# Editing an antibody against a Thermococcus DUF5655 protein

The antibody Fv in this run covers a mostly helical surface near the C-terminus of a DUF5655 domain-containing protein from Thermococcus. Glutamates cluster along one stretch, with small nonpolar patches between them and arginines near the chain's end. Every structure and binding verdict here comes from computation, with no experimental measurement behind it.

Target: MNNTNTPKYGASGYRYLRPLAEEIILKKLERVSTARNSISPFFRENYRTKHLEFVIPFKALTSMEKHVLKEAGYPERLVRGDENAGLAKAFVIDVRAVEATSPELAEAILSAYRRM

Starting design: VH: QVQLVETGGGLVQPGGSLRLSCEASEITISKDNMTWVRQAPGKGLEWVSLIYVNGKTRLSDSLKGRFTVSRDNSKNTMNLEMNSLRAGDTAVYYCARYILLGLSGMDVWGQGTTVTVSS VL: AIQLTQSPSSLSASVGDRVTITCQATHDIKNYLNWYQQKPGKAPKLLIYDASKLQTGVPSRFSGSGFGTTFTFTISSLQPEDIATYFCHQNLYFQYIFGPGTKVEIK

Here is the predicted structure of the unmutated complex.
Amino acid sequence: MNNTNTPKYGASGYRYLRPLAEEIILKKLERVSTARNSISPFFRENYRTKHLEFVIPFKALTSMEKHVLKEAGYPERLVRGDENAGLAKAFVIDVRAVEATSPELAEAILSAYRRM
Amino acid sequence: QVQLVETGGGLVQPGGSLRLSCEASEITISKDNMTWVRQAPGKGLEWVSLIYVNGKTRLSDSLKGRFTVSRDNSKNTMNLEMNSLRAGDTAVYYCARYILLGLSGMDVWGQGTTVTVSS
Amino acid sequence: AIQLTQSPSSLSASVGDRVTITCQATHDIKNYLNWYQQKPGKAPKLLIYDASKLQTGVPSRFSGSGFGTTFTFTISSLQPEDIATYFCHQNLYFQYIFGPGTKVEIK
Repeated sequence: MNNTNTPKYGASGYRYLRPLAEEIILKKLERVSTARNSISPFFRENYRTKHLEFVIPFKALTSMEKHVLKEAGYPERLVRGDENAGLAKAFVIDVRAVEATSPELAEAILSAYRRM
Repeated sequence: QVQLVETGGGLVQPGGSLRLSCEASEITISKDNMTWVRQAPGKGLEWVSLIYVNGKTRLSDSLKGRFTVSRDNSKNTMNLEMNSLRAGDTAVYYCARYILLGLSGMDVWGQGTTVTVSS
Repeated sequence: AIQLTQSPSSLSASVGDRVTITCQATHDIKNYLNWYQQKPGKAPKLLIYDASKLQTGVPSRFSGSGFGTTFTFTISSLQPEDIATYFCHQNLYFQYIFGPGTKVEIK
């Protein structure tokens, strides 16, 4: 059930929340895992675009963190956490899209990826 | 063809100030990350500063407080304000476009402008 | 902070010679290393990125290799227009630090 990619009316709320959303993302980079699972953030390459994506499962987030990311306009998707799990909600952050709005955040994400 | 042209170099006394400009053609400077890199006579390349596409800036730690990078979108220019200049700031100053994703490097460079700090 | 060194600091070779330059990093930077060429009196030009990938328009006589802490840059057959200083630059840590350069001259 991931269809909230449209900004809410009064889009100033998304810009207002961006610094807090970026702080959340930076914190989750510290928790990144090489294994896909339903509880840890991980990196993947989008099969079709070849873009690097940072995936944050909802289970890696508090209710407040989910709210901030959602209201800041970050896209949600259903993703498979592990081989035996069904699909679960996660935020899927395309690093190229992040560069367009926050290149310093894109740099941090890229640096974390390259160090793994 | 993308071109970058630096201006504003010259001779200045220690403690003085100078403003460099980098004018871009065939690109819109506000849509790219841009850098300043300098080269002292006979020396290597030293990164000075970066202005990101979102307008945030970074400066080399040794230059914080003395230099400021900014951009004027109406003139399609990036600027470097240099204050409290020292002999060690004598260099050719280049502007360059910085490509973050992919090559993570400077793919287009200007010809440079020379700053000489001498008493 | 990460440091880069280059060897030799300068070299002199004949047209047609194979030229090899080394860049050393104090930390593992995997393949995240670029090479730049600076001809006398000119701005630098990006030749190689990600240790071994040629930038568009760069002649195939230029190549790079390496992983981890040791990297090589090679000109397979030196040409007169290759007189330049060559710089390495790492892009793993985004510290924007260049190597000290290697000056290449023709005998």

Binder residues are labelled VH or VL, and the others belong to the target. Numbering runs sequentially along each chain, without an antibody numbering scheme. Each trial edits the running best and is compared with it.

## 1. VL N91G

With VL N91G, the modelled interface deteriorates sharply. In CDR-L3, VL N91 hydrogen-bonds to R114 through its backbone, and the variant has no reliable pose. Glycine could still make that bond, so the asparagine may matter for holding the loop in shape. The starting design stays.

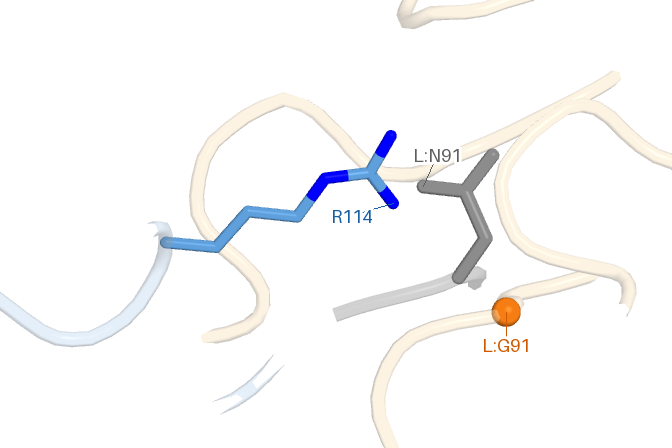
VL N91G laid onto the earlier pose near R114, with the old side chain gray, the new one orange and target residues blue. Here and below, any dashes link polar atoms that lie close in one sampled model; the text follows the consensus of the predictions, so the two can differ.

## 2. VL L92V + VL F94L

This pair is predicted to bind more tightly and becomes the running best. VL V92 keeps the leucine's packing against R114 and R115 and adds a backbone hydrogen bond to S111. VL L94 still meets E107 and S111 but gives up L110. Meanwhile, E107 trades a salt bridge with VH R58 for a hydrogen bond with VH Y98. Smaller side chains may let CDR-L3 settle against the helix, though neither edit is tested alone.

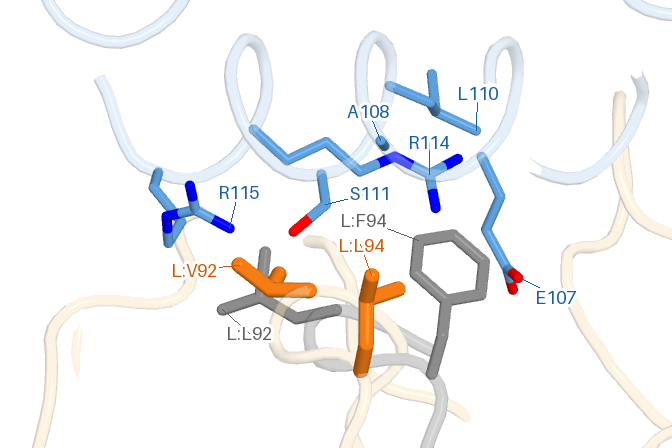
VL L92V + VL F94L beside target residues E107, S111, R114 and R115.

## 3. VH N33L + VH V53M

Predicted binding is essentially unchanged. In CDR-H1, VH N33 only grazes E99 and P103, and leucine makes no lasting contact. In CDR-H2, methionine extends the valine's packing from P103 to E99. With no net benefit, both edits are dropped.

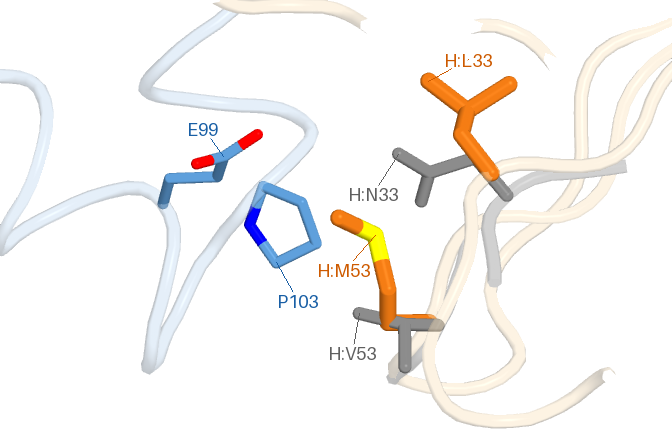
VH N33L + VH V53M near target residues E99 and P103.

## 4. VH V53K + VL Y93Q

The modelled interface improves, and both edits carry forward. VH K53 leaves the valine's spot on P103 to lie against E99 and A100, forming a salt bridge with E99. Neighbouring VH N54 gains a hydrogen bond to the T101 backbone, while VL Q93 loses the tyrosine's contact with R115. Pairing lysine with glutamate is a plausible source of the gain, but the edits cannot be separated.

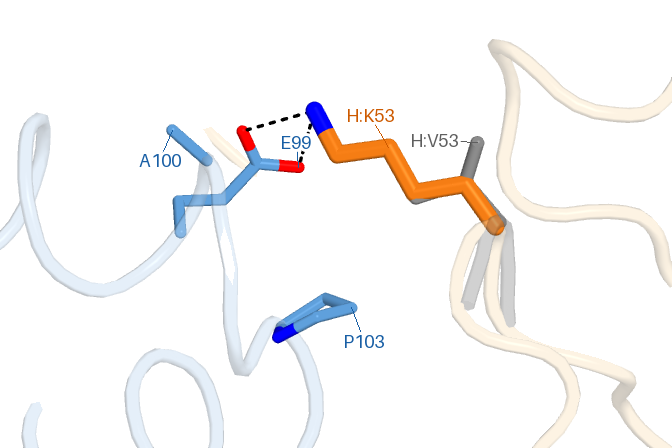
VH V53K with target residues E99, A100 and P103.

## 5. VH Y52F + VL Y32F

The variant is predicted to bind more weakly and is set aside. Each edit removes a hydroxyl. VH F52 still packs against P103 and E104 and also touches E107, but cannot hydrogen-bond to it as the tyrosine does. In CDR-L1, VL F32 keeps R114 and adds Y113. The missing bond may contribute, as may the lost VH Y98 bond to E107.

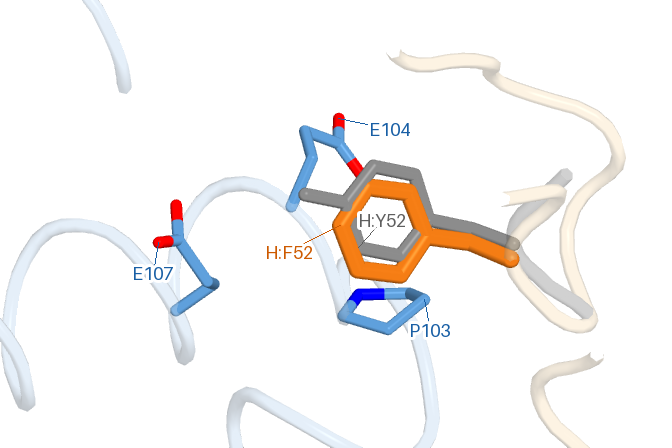
VH Y52F beside target residues P103, E104 and E107.

## 6. VH N33D + VH L101N

Here the modelled interface deteriorates badly, and the pair is discarded. VH L101, in CDR-H3, normally rests against R96 and E99, but the variant finds no dependable pose. Asparagine offers less nonpolar surface, and VH D33 would put negative charge near E99. Either could be responsible.

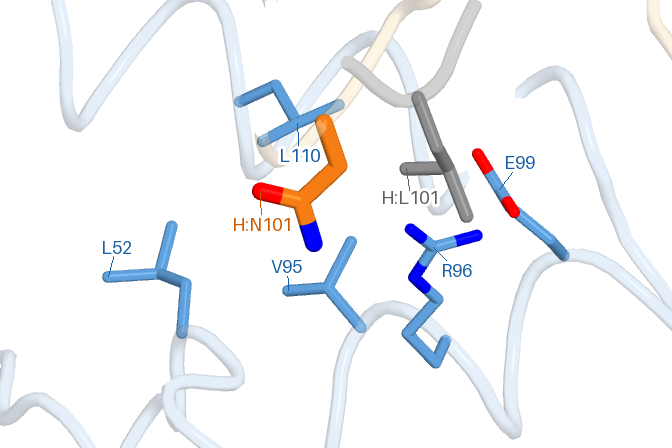
VH L101N near target residues V95, R96, E99 and L110.

## 7. VH Y98H + VH L101E

Predicted binding weakens, so the running best stands. VH H98 only brushes E107, losing the tyrosine's hydrogen bond. VH E101 replaces the leucine's packing on R96 and E99 with a salt bridge to R96 and contact with L110. A new salt bridge evidently does not guarantee a better design, perhaps because this glutamate also sits near E99.

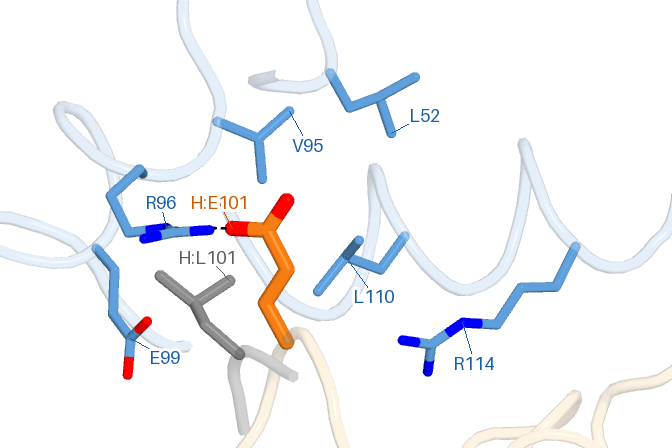
VH L101E among target residues R96, E99, L110 and R114.

## 8. VH Y52L

On its own, VH Y52L is predicted to bind far more weakly and is rejected. The tyrosine packs against P103 and E104 and hydrogen-bonds to E107, whereas leucine yields no trustworthy pose. Since the phenylalanine variant in trial 5 stays docked, the flat ring probably matters as well as the hydroxyl.

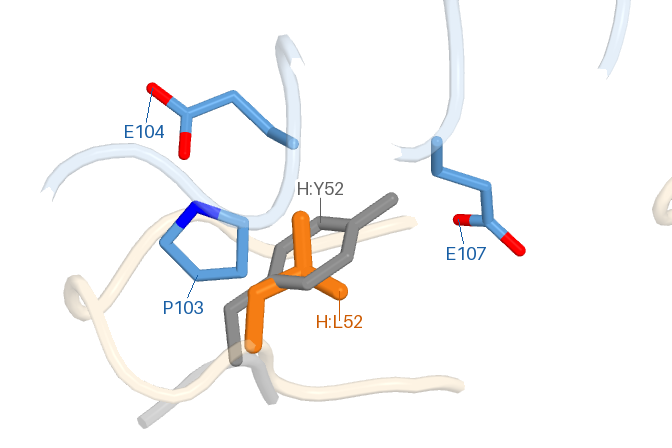
VH Y52L laid onto the earlier pose beside P103, E104 and E107.

## 9. VH N54F + VL Y32F

The modelled interface deteriorates, and neither edit is kept. VH F54 packs against A100, T101 and P103 but forfeits the asparagine's hydrogen bonds to E104 and the T101 backbone. This turn between helices may suit a polar partner. However, VL F32, again touching Y113 and R114, also appears in trial 5 and could contribute to both losses.

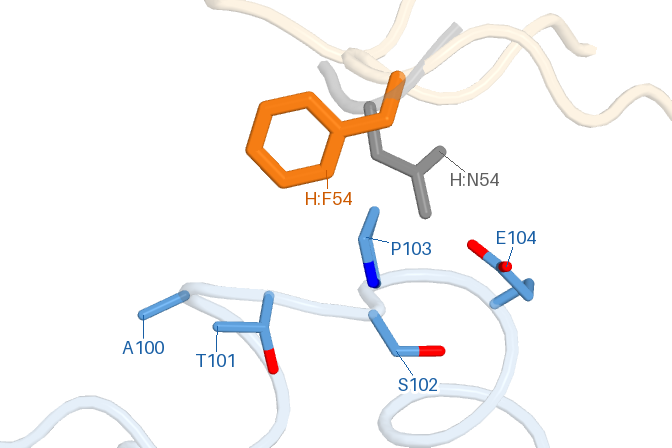
VH N54F against target residues A100, T101, P103 and E104.

## 10. VH Y98H + VL V92F

Much weaker binding is predicted, leaving the running best in place. No reliable pose remains to support the VH Y98 bond to E107 or the VL V92 contacts with S111 and R114. The histidine variant in trial 7 stays docked, which hints at crowding by the phenylalanine without isolating it.

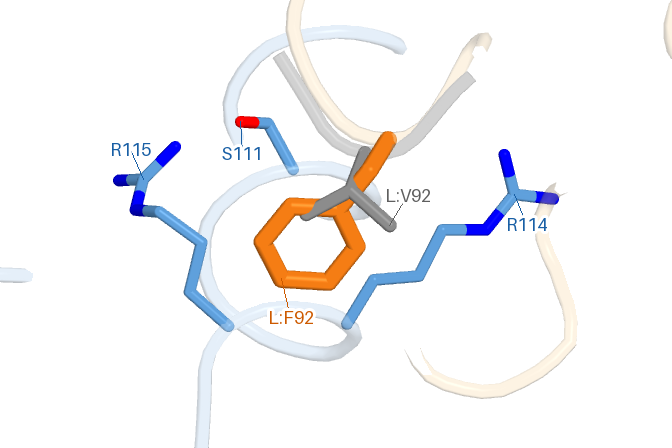
VL V92F laid onto the earlier pose near S111, R114 and R115.

## 11. VH Y52N + VH L101Y

The modelled interface deteriorates severely, and the pair is dropped. Asparagine removes the ring that meets P103 and E104, while tyrosine puts a bulkier group where leucine meets R96 and E99. With no convincing pose to inspect, the cause is uncertain, although losing the ring would fit trial 8.

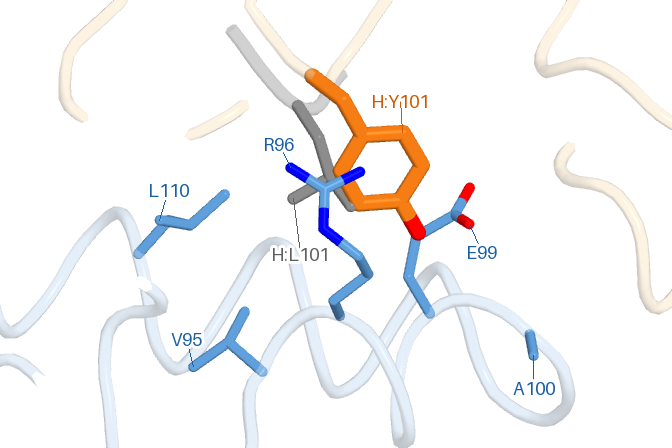
VH L101Y laid onto the earlier pose near V95, R96 and E99.

## 12. VH R58A + VL Y96V

These edits are predicted to bind far more weakly and go no further. In the running best, VL Y96 packs against and hydrogen-bonds to E107, which VH R58 only skims. Neither replacement holds any target contact, and VH K53 loses its packing on E99 and A100. Stripping partners from E107 seems costly, though each edit's share is unknown.

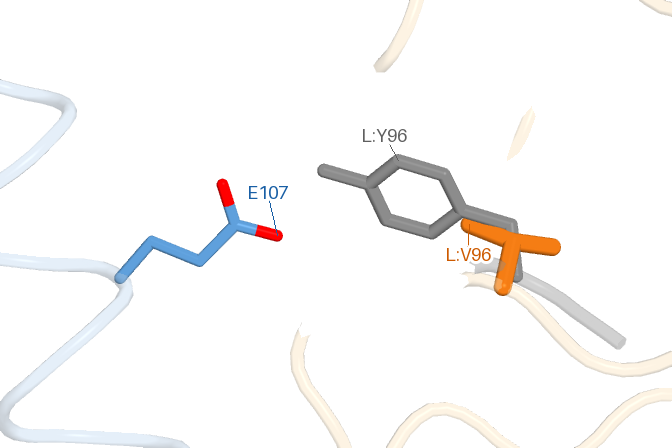
VL Y96V beside target residue E107.

## 13. VL K30R + VL L94K

The modelled interface is about as good as before, so the running best stays. In CDR-L1, arginine hydrogen-bonds to the Y113 backbone in place of the lysine's bonds to the R114 and M116 backbones. VL K94 packs against E107 and S111 as leucine does, presumably through its hydrocarbon stem, without forming a salt bridge.

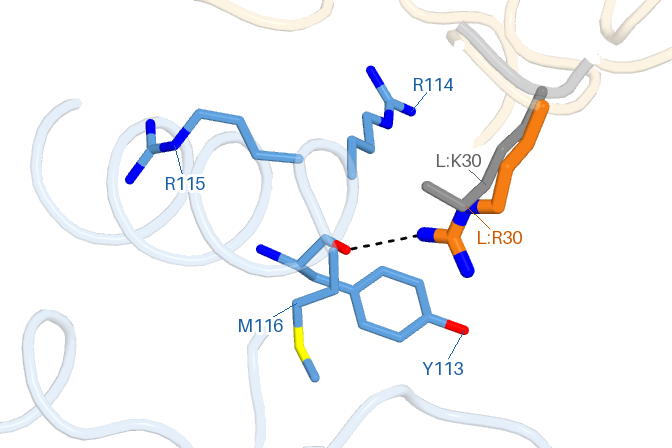
VL K30R near target residues Y113, R114 and M116.

## 14. VL Y32R

VL Y32R is predicted to bind more weakly and is not retained. Arginine packs against R114, as the tyrosine does, but brings its positive charge close to the target's. Repulsion is the likely explanation.

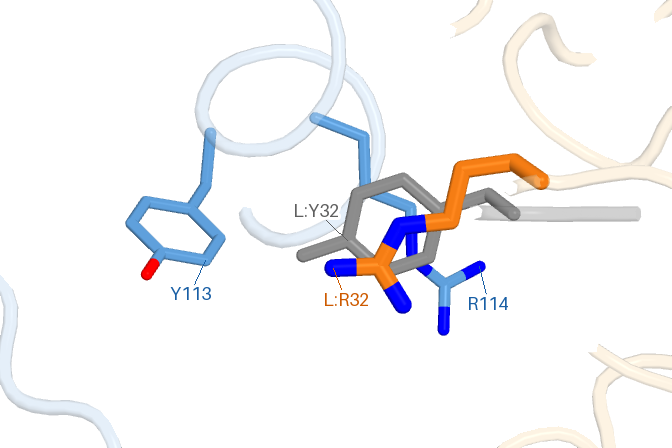
VL Y32R next to target residues Y113 and R114.

## 15. VH L50I

With VH L50I, the modelled interface improves, and the edit is kept. Neither side chain at this CDR-H2 position makes steady contact with the target, so direct contacts cannot explain the gain. Isoleucine may help position nearby interface residues.

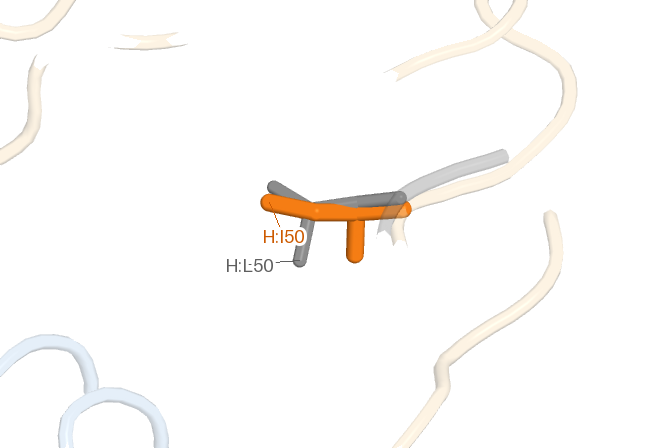
VH L50I, with no target residue close enough to be drawn.

## The resulting design

The best design combines VH L50I + VH V53K + VL L92V + VL Y93Q + VL F94L. It has a confidently modelled interface and is predicted to bind far more tightly than the start.

Final design: VH: QVQLVETGGGLVQPGGSLRLSCEASEITISKDNMTWVRQAPGKGLEWVSIIYKNGKTRLSDSLKGRFTVSRDNSKNTMNLEMNSLRAGDTAVYYCARYILLGLSGMDVWGQGTTVTVSS VL: AIQLTQSPSSLSASVGDRVTITCQATHDIKNYLNWYQQKPGKAPKLLIYDASKLQTGVPSRFSGSGFGTTFTFTISSLQPEDIATYFCHQNVQLQYIFGPGTKVEIK

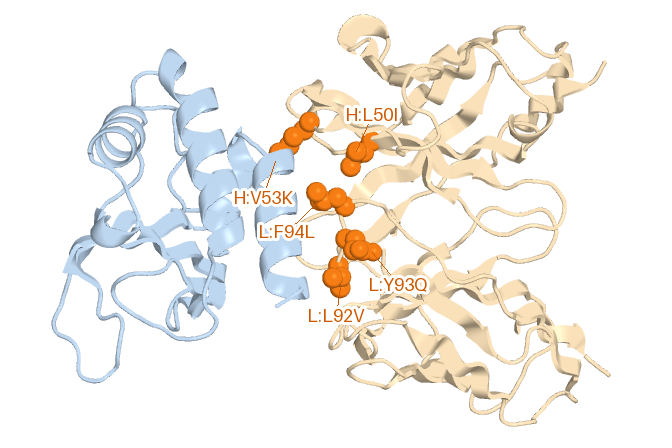
The final complex, with the target pale blue, the binder pale orange and side chains that differ from the start as orange spheres.

## What this target wants

The predictions favor hydrogen-bond donors and positive charges facing the glutamates. In the final model, VH Y52, VL Y96 and VH R58 converge on E107. VH K53 pairs with E99, VH K56 with E22 and E104, and polar VH N54 bonds to E104 and the T101 backbone. Nonpolar packing comes from VH L100, across P103, A106, E107 and L110, and from VH L101 against R96 and E99.

Around R114, the models favor neutral partners: VL Y32 for packing, and VL N91 and VH S104 for hydrogen bonds, with VL K30 reaching the target's backbone. Compact VL V92 and VL L94 suit the helix near S111, and isoleucine is preferred at VH position 50, away from the contact surface.

The clearest things to avoid are glycine at VL 91, leucine in place of the ring at VH 52 and arginine at VL 32. Paired edits also suggest caution about adding bulk at VL 92, replacing VH L101 or removing hydrogen-bond partners from E107.